Engineer: How can a small helical binder grip a patch where exposed aromatic rings sit among acidic and basic side chains? The target is acyl-coenzyme A thioesterase 13 from flowering plants.

Target sequence: MERPVQMAQEWLEGLGADQSGSAYDPAKPKRNEFERFSLAGLRVSRAEPGRIICHLTVPKRLADEKGKWHAGAIAAMIDNVGAASIKSCDLPIKVSVDYNISYISTAEIGEVMEIEGKVLGHKGKLSGVMVEVRRKGNGEVVAQGRQWMKATSRL

Starting binder: MTFSEAMLLIFQLALSGSPRSVYESLKKHFGDDLSDEEIKKRFREFIKDFEPEAKKVLEKLLELVFEEV

A model of the two together, with the target as the first chain:
């Protein structure tokens, strides 16, 4: 596994774990527990430059009162998987400058979700990423997010 | 305030990291004329029966938003 890809995977899985180090964001130290709550249980199943595939079994803690995966938790998931996808290209992440989500369906507690982040390209200092959230069992799209982030190229 | 709205505060902090915006949301919901201590008291009562993981995180949210140690 290429080093930037390995670091992106470790960073992403580390956000949901109880630790410091590469998962810890020193610019945002106050957010660690909220990211952990939002992302704990997320596992990377495939990673390559510009593409990260993750799985999450929807936990009860992230459900709304109807037992559906909370839309805000989905947004946090999309944001971080998108960031990890850009990091897998050996690019540091600085700020989001655009973020759009389409919520197409809902997911239940206990469903296994597949979350795929894919870099769309780069334009100047910006990197574009698409994140698609699907039911693992049948591939049905639950949500899609598109995000542009300011990153520095180190190709 | 609904269960879903309270939980959204967690995810808003995960995304934006803006304690100020969460503070403003709490003031708007409970009323600008209530003291910070009264707002915290009412929010804690609202979340008292939430699942332990969520309750713990929402307590940390209150500490961050109101700058408690």
């Amino acid at each position: 596994m290429e080093r930037p890809v390995q670091m992106a995977q470790e960073w992403l899985e580390g956000l949901g774990a109880d630790q410091s180090g590469s998962a810890y964001d020193p610019a945002k130290p106050k957010r660690n527990e909220f990211e952990r709550f939002s992302l704990a249980g997320l596992r990377v199943s495939r990673a390559e430059p510009g593409r990260i595939i993750c799985h999450l079994t929807v936990p009860k803690r992230l459900a709304d009162e109807k037992g559906k995966w909370h839309a805000g938790a989905i947004a946090a998931m999309i944001d971080n998987v998108g960031a990890a996808s850009i990091k897998s290209c050996d690019l540091p992440i600085k700020v989001s400058v655009d973020y759009n989500i389409s919520y197409i369906s809902t997911a239940e507690i206990g469903e296994v979700m597949e979350i795929e982040g894919k870099v769309l390209g780069h334009k100047g200092k910006l990197s574009g990423v698409m994140v698609e959230v699907r039911r693992k069992g049948n591939g049905e799209v639950v949500a899609q997010g598109r995000q542009w982030m300011k990153a520095t190229s180190r190709l | 305030m609904t269960f879903s709205e309270a939980m959204l505060l967690i995810f808003q902090l995960a995304l934006s990291g803006s304690p100020r915006s969460v503070y403003e949301s709490l003031k708007k919901h409970f009323g600008d004329d209530l003291s910070d201590e009264e707002i915290k008291k009412r929010f804690r009562e609202f979340i008292k029966d939430f699942e332990p993981e969520a309750k713990k995180v929402l307590e940390k949210l209150l500490e961050l938003v109101f700058e408690e140690v």

Analyst: Every structure and outcome here comes from prediction, with nothing measured in a lab. Initially, the binder's first helix lies across target Phe34, Phe37 and His70, with binder Phe11 nestled among target Phe37, Ser38, Leu62, His70, Gly72 and Ala73. The binder's fourth helix also covers both target phenylalanines.

Engineer: What happens with Phe3Lys, Glu53Asp and Leu61Tyr in the binder?

Analyst: This variant is predicted to bind far worse. The original residues touch target Asp64 and Glu65, Phe37, and Phe34, respectively. Afterward no reliable binding arrangement emerges, so the cause stays unclear.

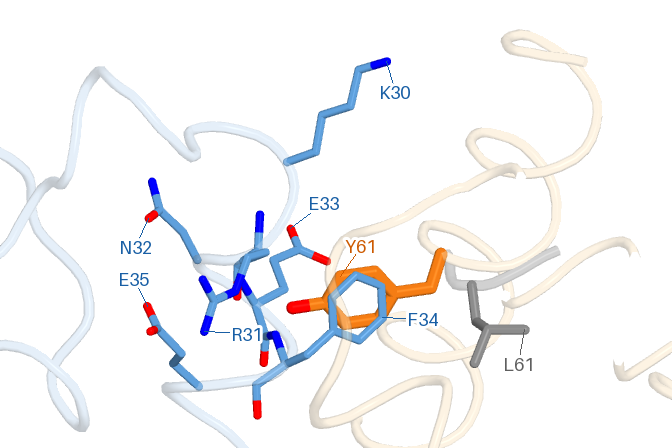
Leu61Tyr is overlaid on the earlier pose near target Glu33 and Phe34, with the old side chain gray, the new one orange and target residues blue. Throughout, dashed lines are the polar contacts of just the one model drawn; the text counts only contacts that most of the models share.

Engineer: What about Leu8Phe and Leu15Lys?

Analyst: They are predicted to diminish binding sharply. Binder residue 8 shifts from target His70 to Gly72 and Ala75. Binder Lys15 leaves target Ala75 and Ala76, forming a salt bridge with Asp79, hydrogen-bonding to Ser96 and touching Tyr99. These gains may not repay the lost nonpolar contact, and binder Ser4 also loses a hydrogen bond to target His70.

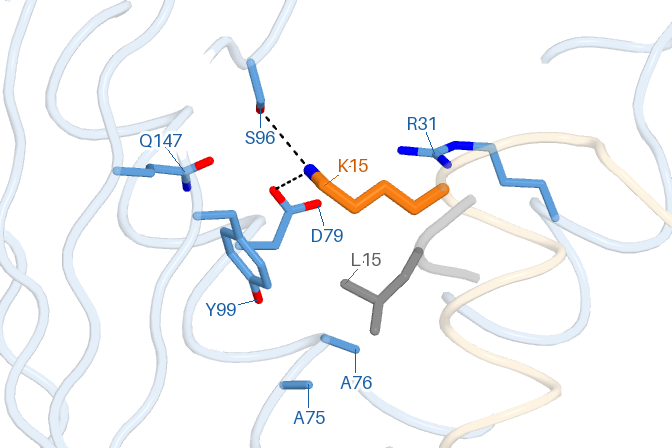
Leu15Lys is shown with target Ala75, Ala76, Asp79, Ser96 and Tyr99.

Engineer: And Ser4Asp with Lys60Leu?

Analyst: The pair is predicted to boost binding and carries forward. Binder Asp4 keeps a backbone hydrogen bond to target His70 and adds hydrogen bonds with Glu65, perhaps offsetting repulsion from target Asp64 and Glu65. Binder residue 60 still touches target Glu33, while binder Glu63 and Glu67 gain salt bridges to target Lys30. Neither mutation can take sole credit.

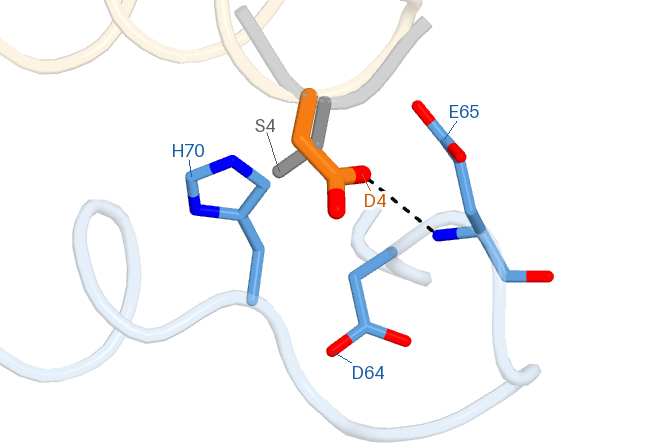
Ser4Asp is shown with target Asp64, Glu65 and His70.

Engineer: From there, what do Asp4Thr and Phe11Ser do?

Analyst: The variant badly underperforms the best design so far in silico, with no dependable pose. Serine probably cannot fill the ring's pocket around target Phe37 and Leu62, and threonine may disturb the hydrogen bonds to the target's Glu65 loop.

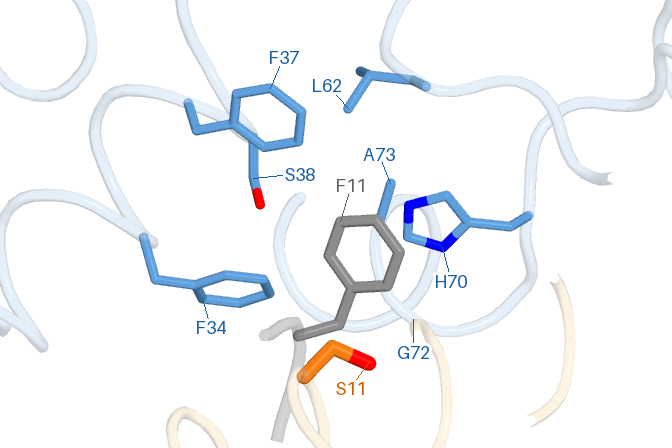
Phe11Ser is shown with target Phe37, Leu62 and His70.

Engineer: How about Phe11Tyr, Leu13Ile and Leu15Ile?

Analyst: Together they are predicted to bind much worse, and the placement becomes uncertain. Binder Leu13 normally touches target Phe34, and Leu15 meets target Ala75, Ala76 and Asp79. Isoleucine branches near the backbone and suits helices less well, but this variant alone singles out no cause.

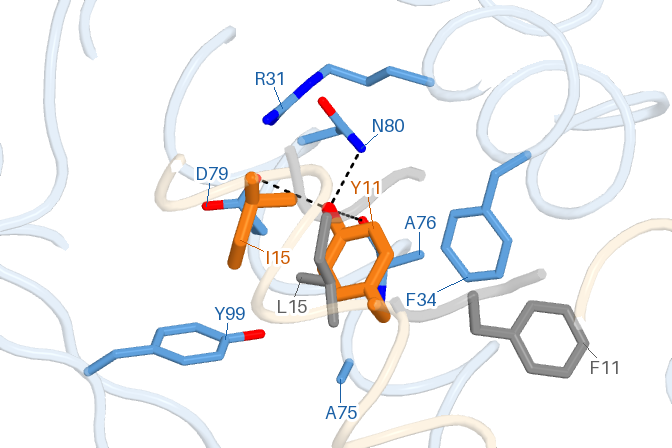
Phe11Tyr and Leu15Ile are shown with target Phe34, Ala75, Ala76 and Asp79.

Engineer: And Phe11Tyr with Leu64Tyr?

Analyst: Predicted binding is about the same, so neither is kept. Binder Tyr11 retains all of phenylalanine's partners, suggesting that the pocket accepts either ring and that the previous loss involves the isoleucines. Binder Tyr64 keeps target Phe34 and adds Pro29.

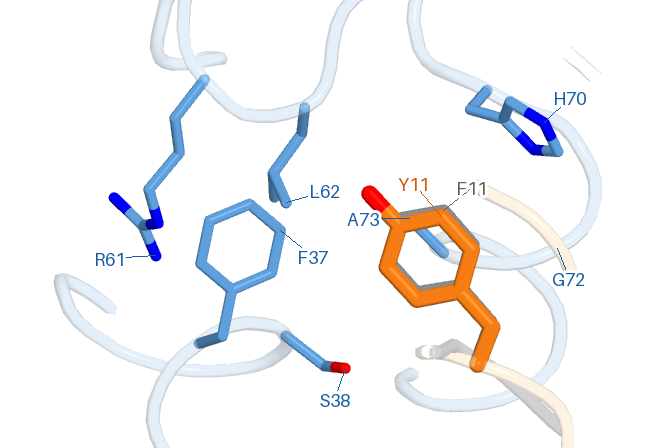
Phe11Tyr is shown with target Phe37, Ser38, Leu62 and His70.

Engineer: What of Phe3Tyr with Leu64Tyr?

Analyst: Again, predicted binding hardly changes, and neither is kept. Binder Tyr3 holds its backbone hydrogen bond to target Glu65 but leaves Asp64. Binder Tyr64 reaches target Lys30 alongside Phe34, while binder Glu63 loses its salt bridge to that lysine.

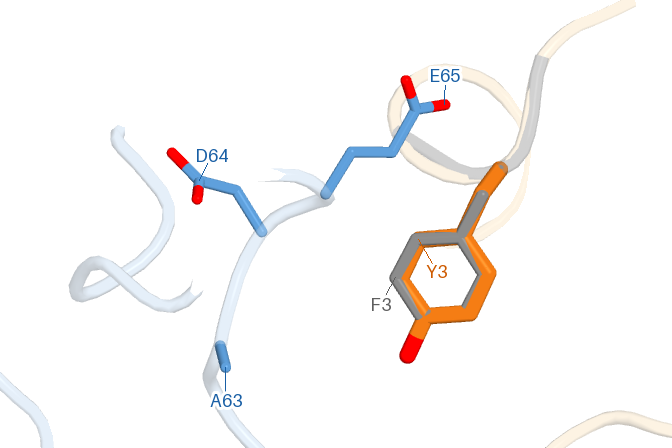
Phe3Tyr is shown with target Asp64 and Glu65.

Engineer: What about Phe3Tyr, Leu15Ile and Ala54Asn?

Analyst: This variant outperforms in silico and becomes the best design so far. Binder Asn54 keeps alanine's contact with target Phe37 and adds a hydrogen bond to the backbone of target Arg61, a plausible anchor. Binder Ile15 stays against target Ala75 and Ala76 but leaves Asp79, and Tyr3 touches only target Glu65, without the hydrogen bond. The individual contributions remain unresolved.

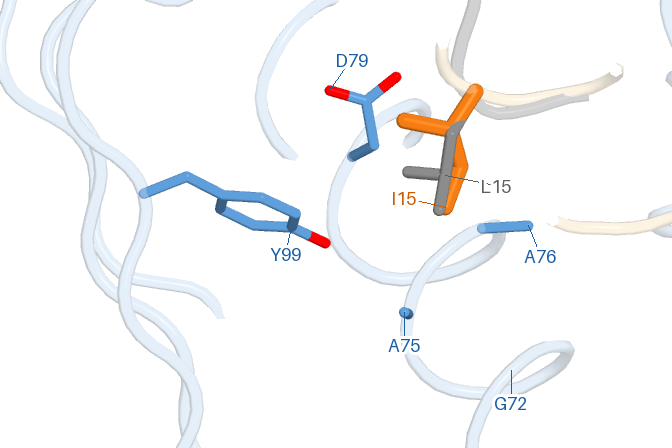
Leu15Ile is shown with target Ala75, Ala76 and Asp79.

Engineer: On that design, how do Leu8Ile, Ile10Leu and Leu64Ile fare?

Analyst: They are predicted to diminish binding. Binder residues 8 and 10 keep target His70 and Phe37, respectively, and Ile64 adds target Arg31 to Lys30 and Phe34. Binder Ala14 loses target Glu35, but the contacts offer no clear explanation.

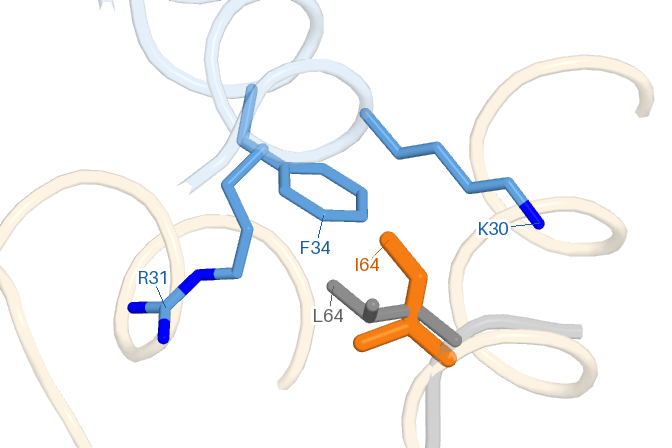
Leu64Ile is shown with target Lys30, Arg31 and Phe34.

Engineer: And Tyr3Lys, Asp4Leu and Ile15Leu?

Analyst: The variant is predicted to bind far worse, without a settled pose. Leucine at binder position 15 appears in earlier well-placed designs, so suspicion falls on the other mutations beside target Glu65. Binder Leu4, for instance, puts a greasy side chain against the target's acidic loop.

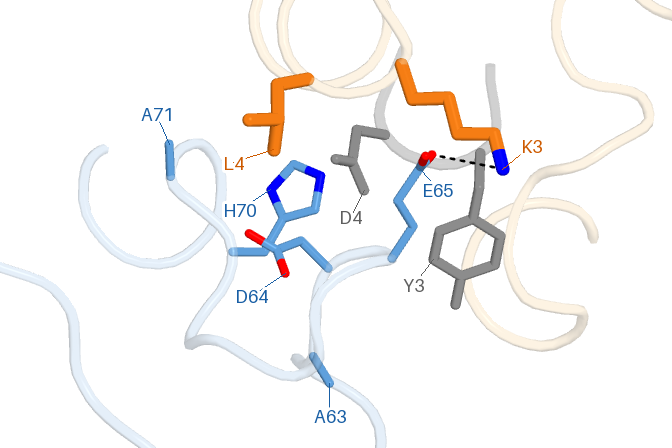
Asp4Leu and Tyr3Lys are shown with target Asp64, Glu65 and His70.

Engineer: What happens with Phe11Gln and Leu61Val?

Analyst: In silico, the pair underperforms by a wide margin. Binder Gln11 hydrogen-bonds to target Ser38 but gives up Phe37, Leu62 and His70, while binder Val61 still touches target Phe34. A hydrogen bond seems a poor substitute for the ring's broad surface.

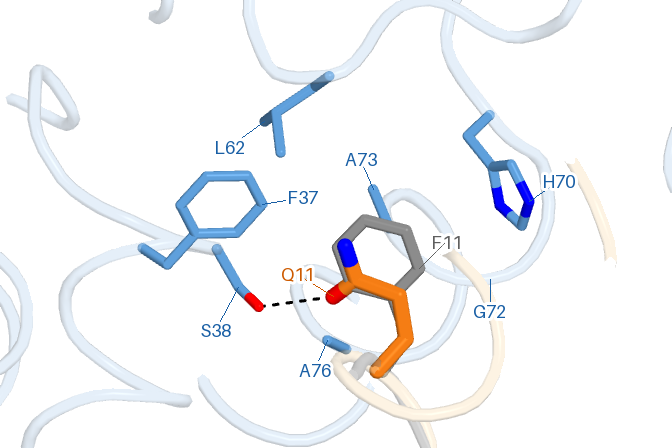
Phe11Gln is shown with target Phe37, Ser38, Gly72 and Ala73.

Engineer: How about Phe11Ile, Glu51Gln and Leu60Ala?

Analyst: These are predicted to diminish binding greatly. Binder Ile11 reaches only target Gly72 and Ala73, suggesting that hydrophobicity without the ring's shape is insufficient. Binder Ala60 keeps target Phe34 but loses Lys30 and Glu33. Binder residue 51 only grazes target Lys60 either way.

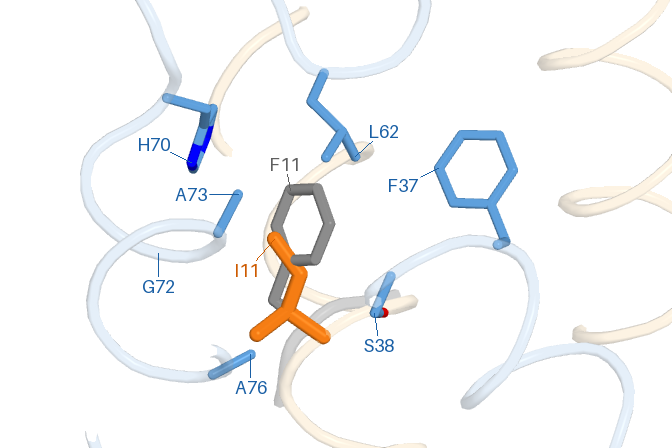
Phe11Ile is shown with target Phe37, Leu62, Gly72 and Ala73.

Engineer: And Asp4Tyr with Leu13Asp?

Analyst: This variant is predicted to bind much worse, and no trustworthy complex emerges. Tyrosine may crowd the target's Glu65 loop, while aspartate replaces a nonpolar contact to target Phe34 with a charge. Either could be responsible.

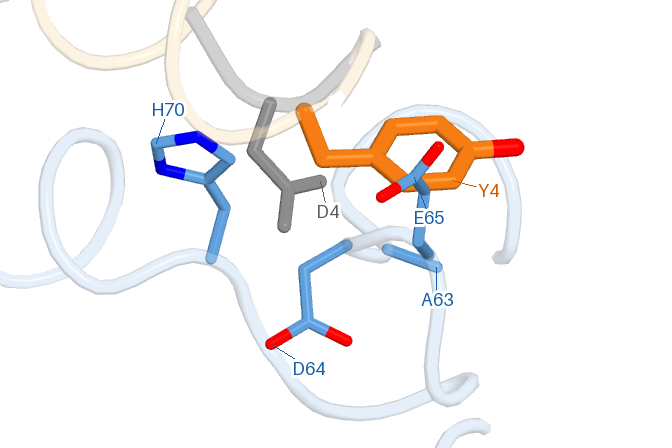
Asp4Tyr is overlaid on the earlier pose near target Asp64, Glu65 and His70.

Engineer: What do Asp4Leu, Leu13Val and Ala14Ile do?

Analyst: They underperform severely in silico, leaving the pose unresolved. Binder Asp4's polar side chain is gone again. Binder Leu13 and Ala14 both lie against target Phe34, where valine may fit poorly and isoleucine may be too bulky.

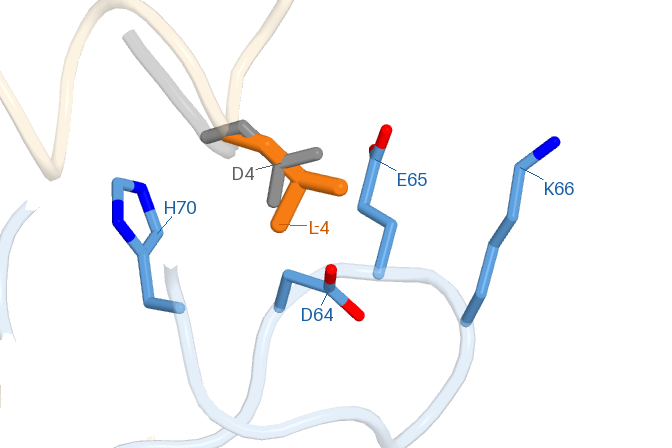
Asp4Leu is overlaid on the earlier pose near target Asp64, Glu65 and His70.

Engineer: What about Gly17Tyr, Val57Tyr and Leu61Phe?

Analyst: The combination is predicted to bind far worse. Binder residue 17 trades its backbone hydrogen bond to target Arg31 for contact with Arg31 and Phe34. Binder Tyr57 keeps target Phe37 but loses Phe34, while Phe61 spreads from target Phe34 to Glu33 and Phe37. The added rings may displace their neighbors, since binder Pro19, Glu53 and Leu60 all lose contacts.

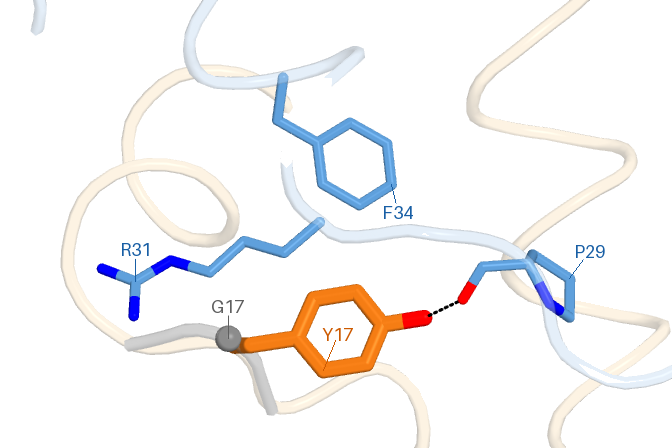
Gly17Tyr is shown with target Pro29, Arg31 and Phe34.

Engineer: And Phe11Thr with Val69Gln?

Analyst: They are predicted to diminish binding substantially. Of the pocket, binder Thr11 retains only target Gly72, hydrogen-bonding to its backbone. Binder residue 69 loses just a faint contact with target Lys30, so the missing ring is the likelier cause.

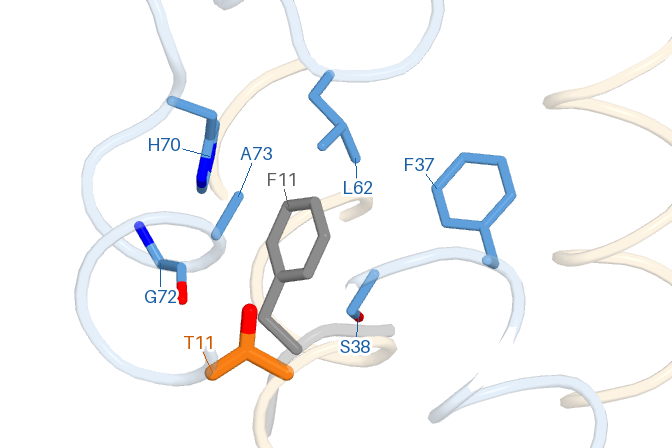
Phe11Thr is shown with target Phe37, His70 and Gly72.

Engineer: Which design is best overall?

Analyst: The one carrying Phe3Tyr, Ser4Asp, Leu15Ile, Ala54Asn and Lys60Leu. It is predicted to bind far better than the start, with a confidently modelled interface.

Final binder: MTYDEAMLLIFQLAISGSPRSVYESLKKHFGDDLSDEEIKKRFREFIKDFEPENKKVLELLLELVFEEV

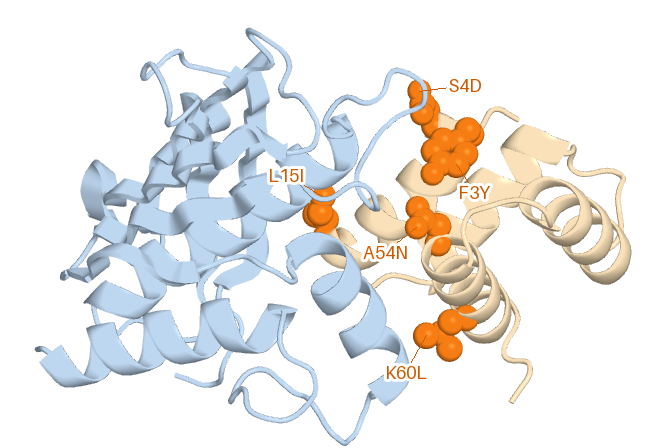
The whole final complex shows the target in pale blue and the binder in pale orange, with side chains that differ from the start as orange spheres.

Engineer: So what does this target want from a binder?

Analyst: The predictions favor an aromatic ring at binder position 11, phenylalanine or tyrosine, in the pocket by target Phe37, Leu62 and His70. They favor a short polar residue at binder position 4, with aspartate in the best design, and leucine or isoleucine at 15 against target Ala75 and Ala76. Binder Leu13, Ala14, Val57, Leu60 and Leu61 give target Phe34 a nonpolar cover, while binder Asn54 and Glu63 make polar links to target Arg61 and Lys30.

They disfavor nonaromatic residues at binder position 11, greasy or bulky ones at 4, lysine at 3 or 15, replacing Leu13, and crowding rings into 17, 57 and 61. Because every variant combines mutations, these preferences are inferences, best supported at position 11.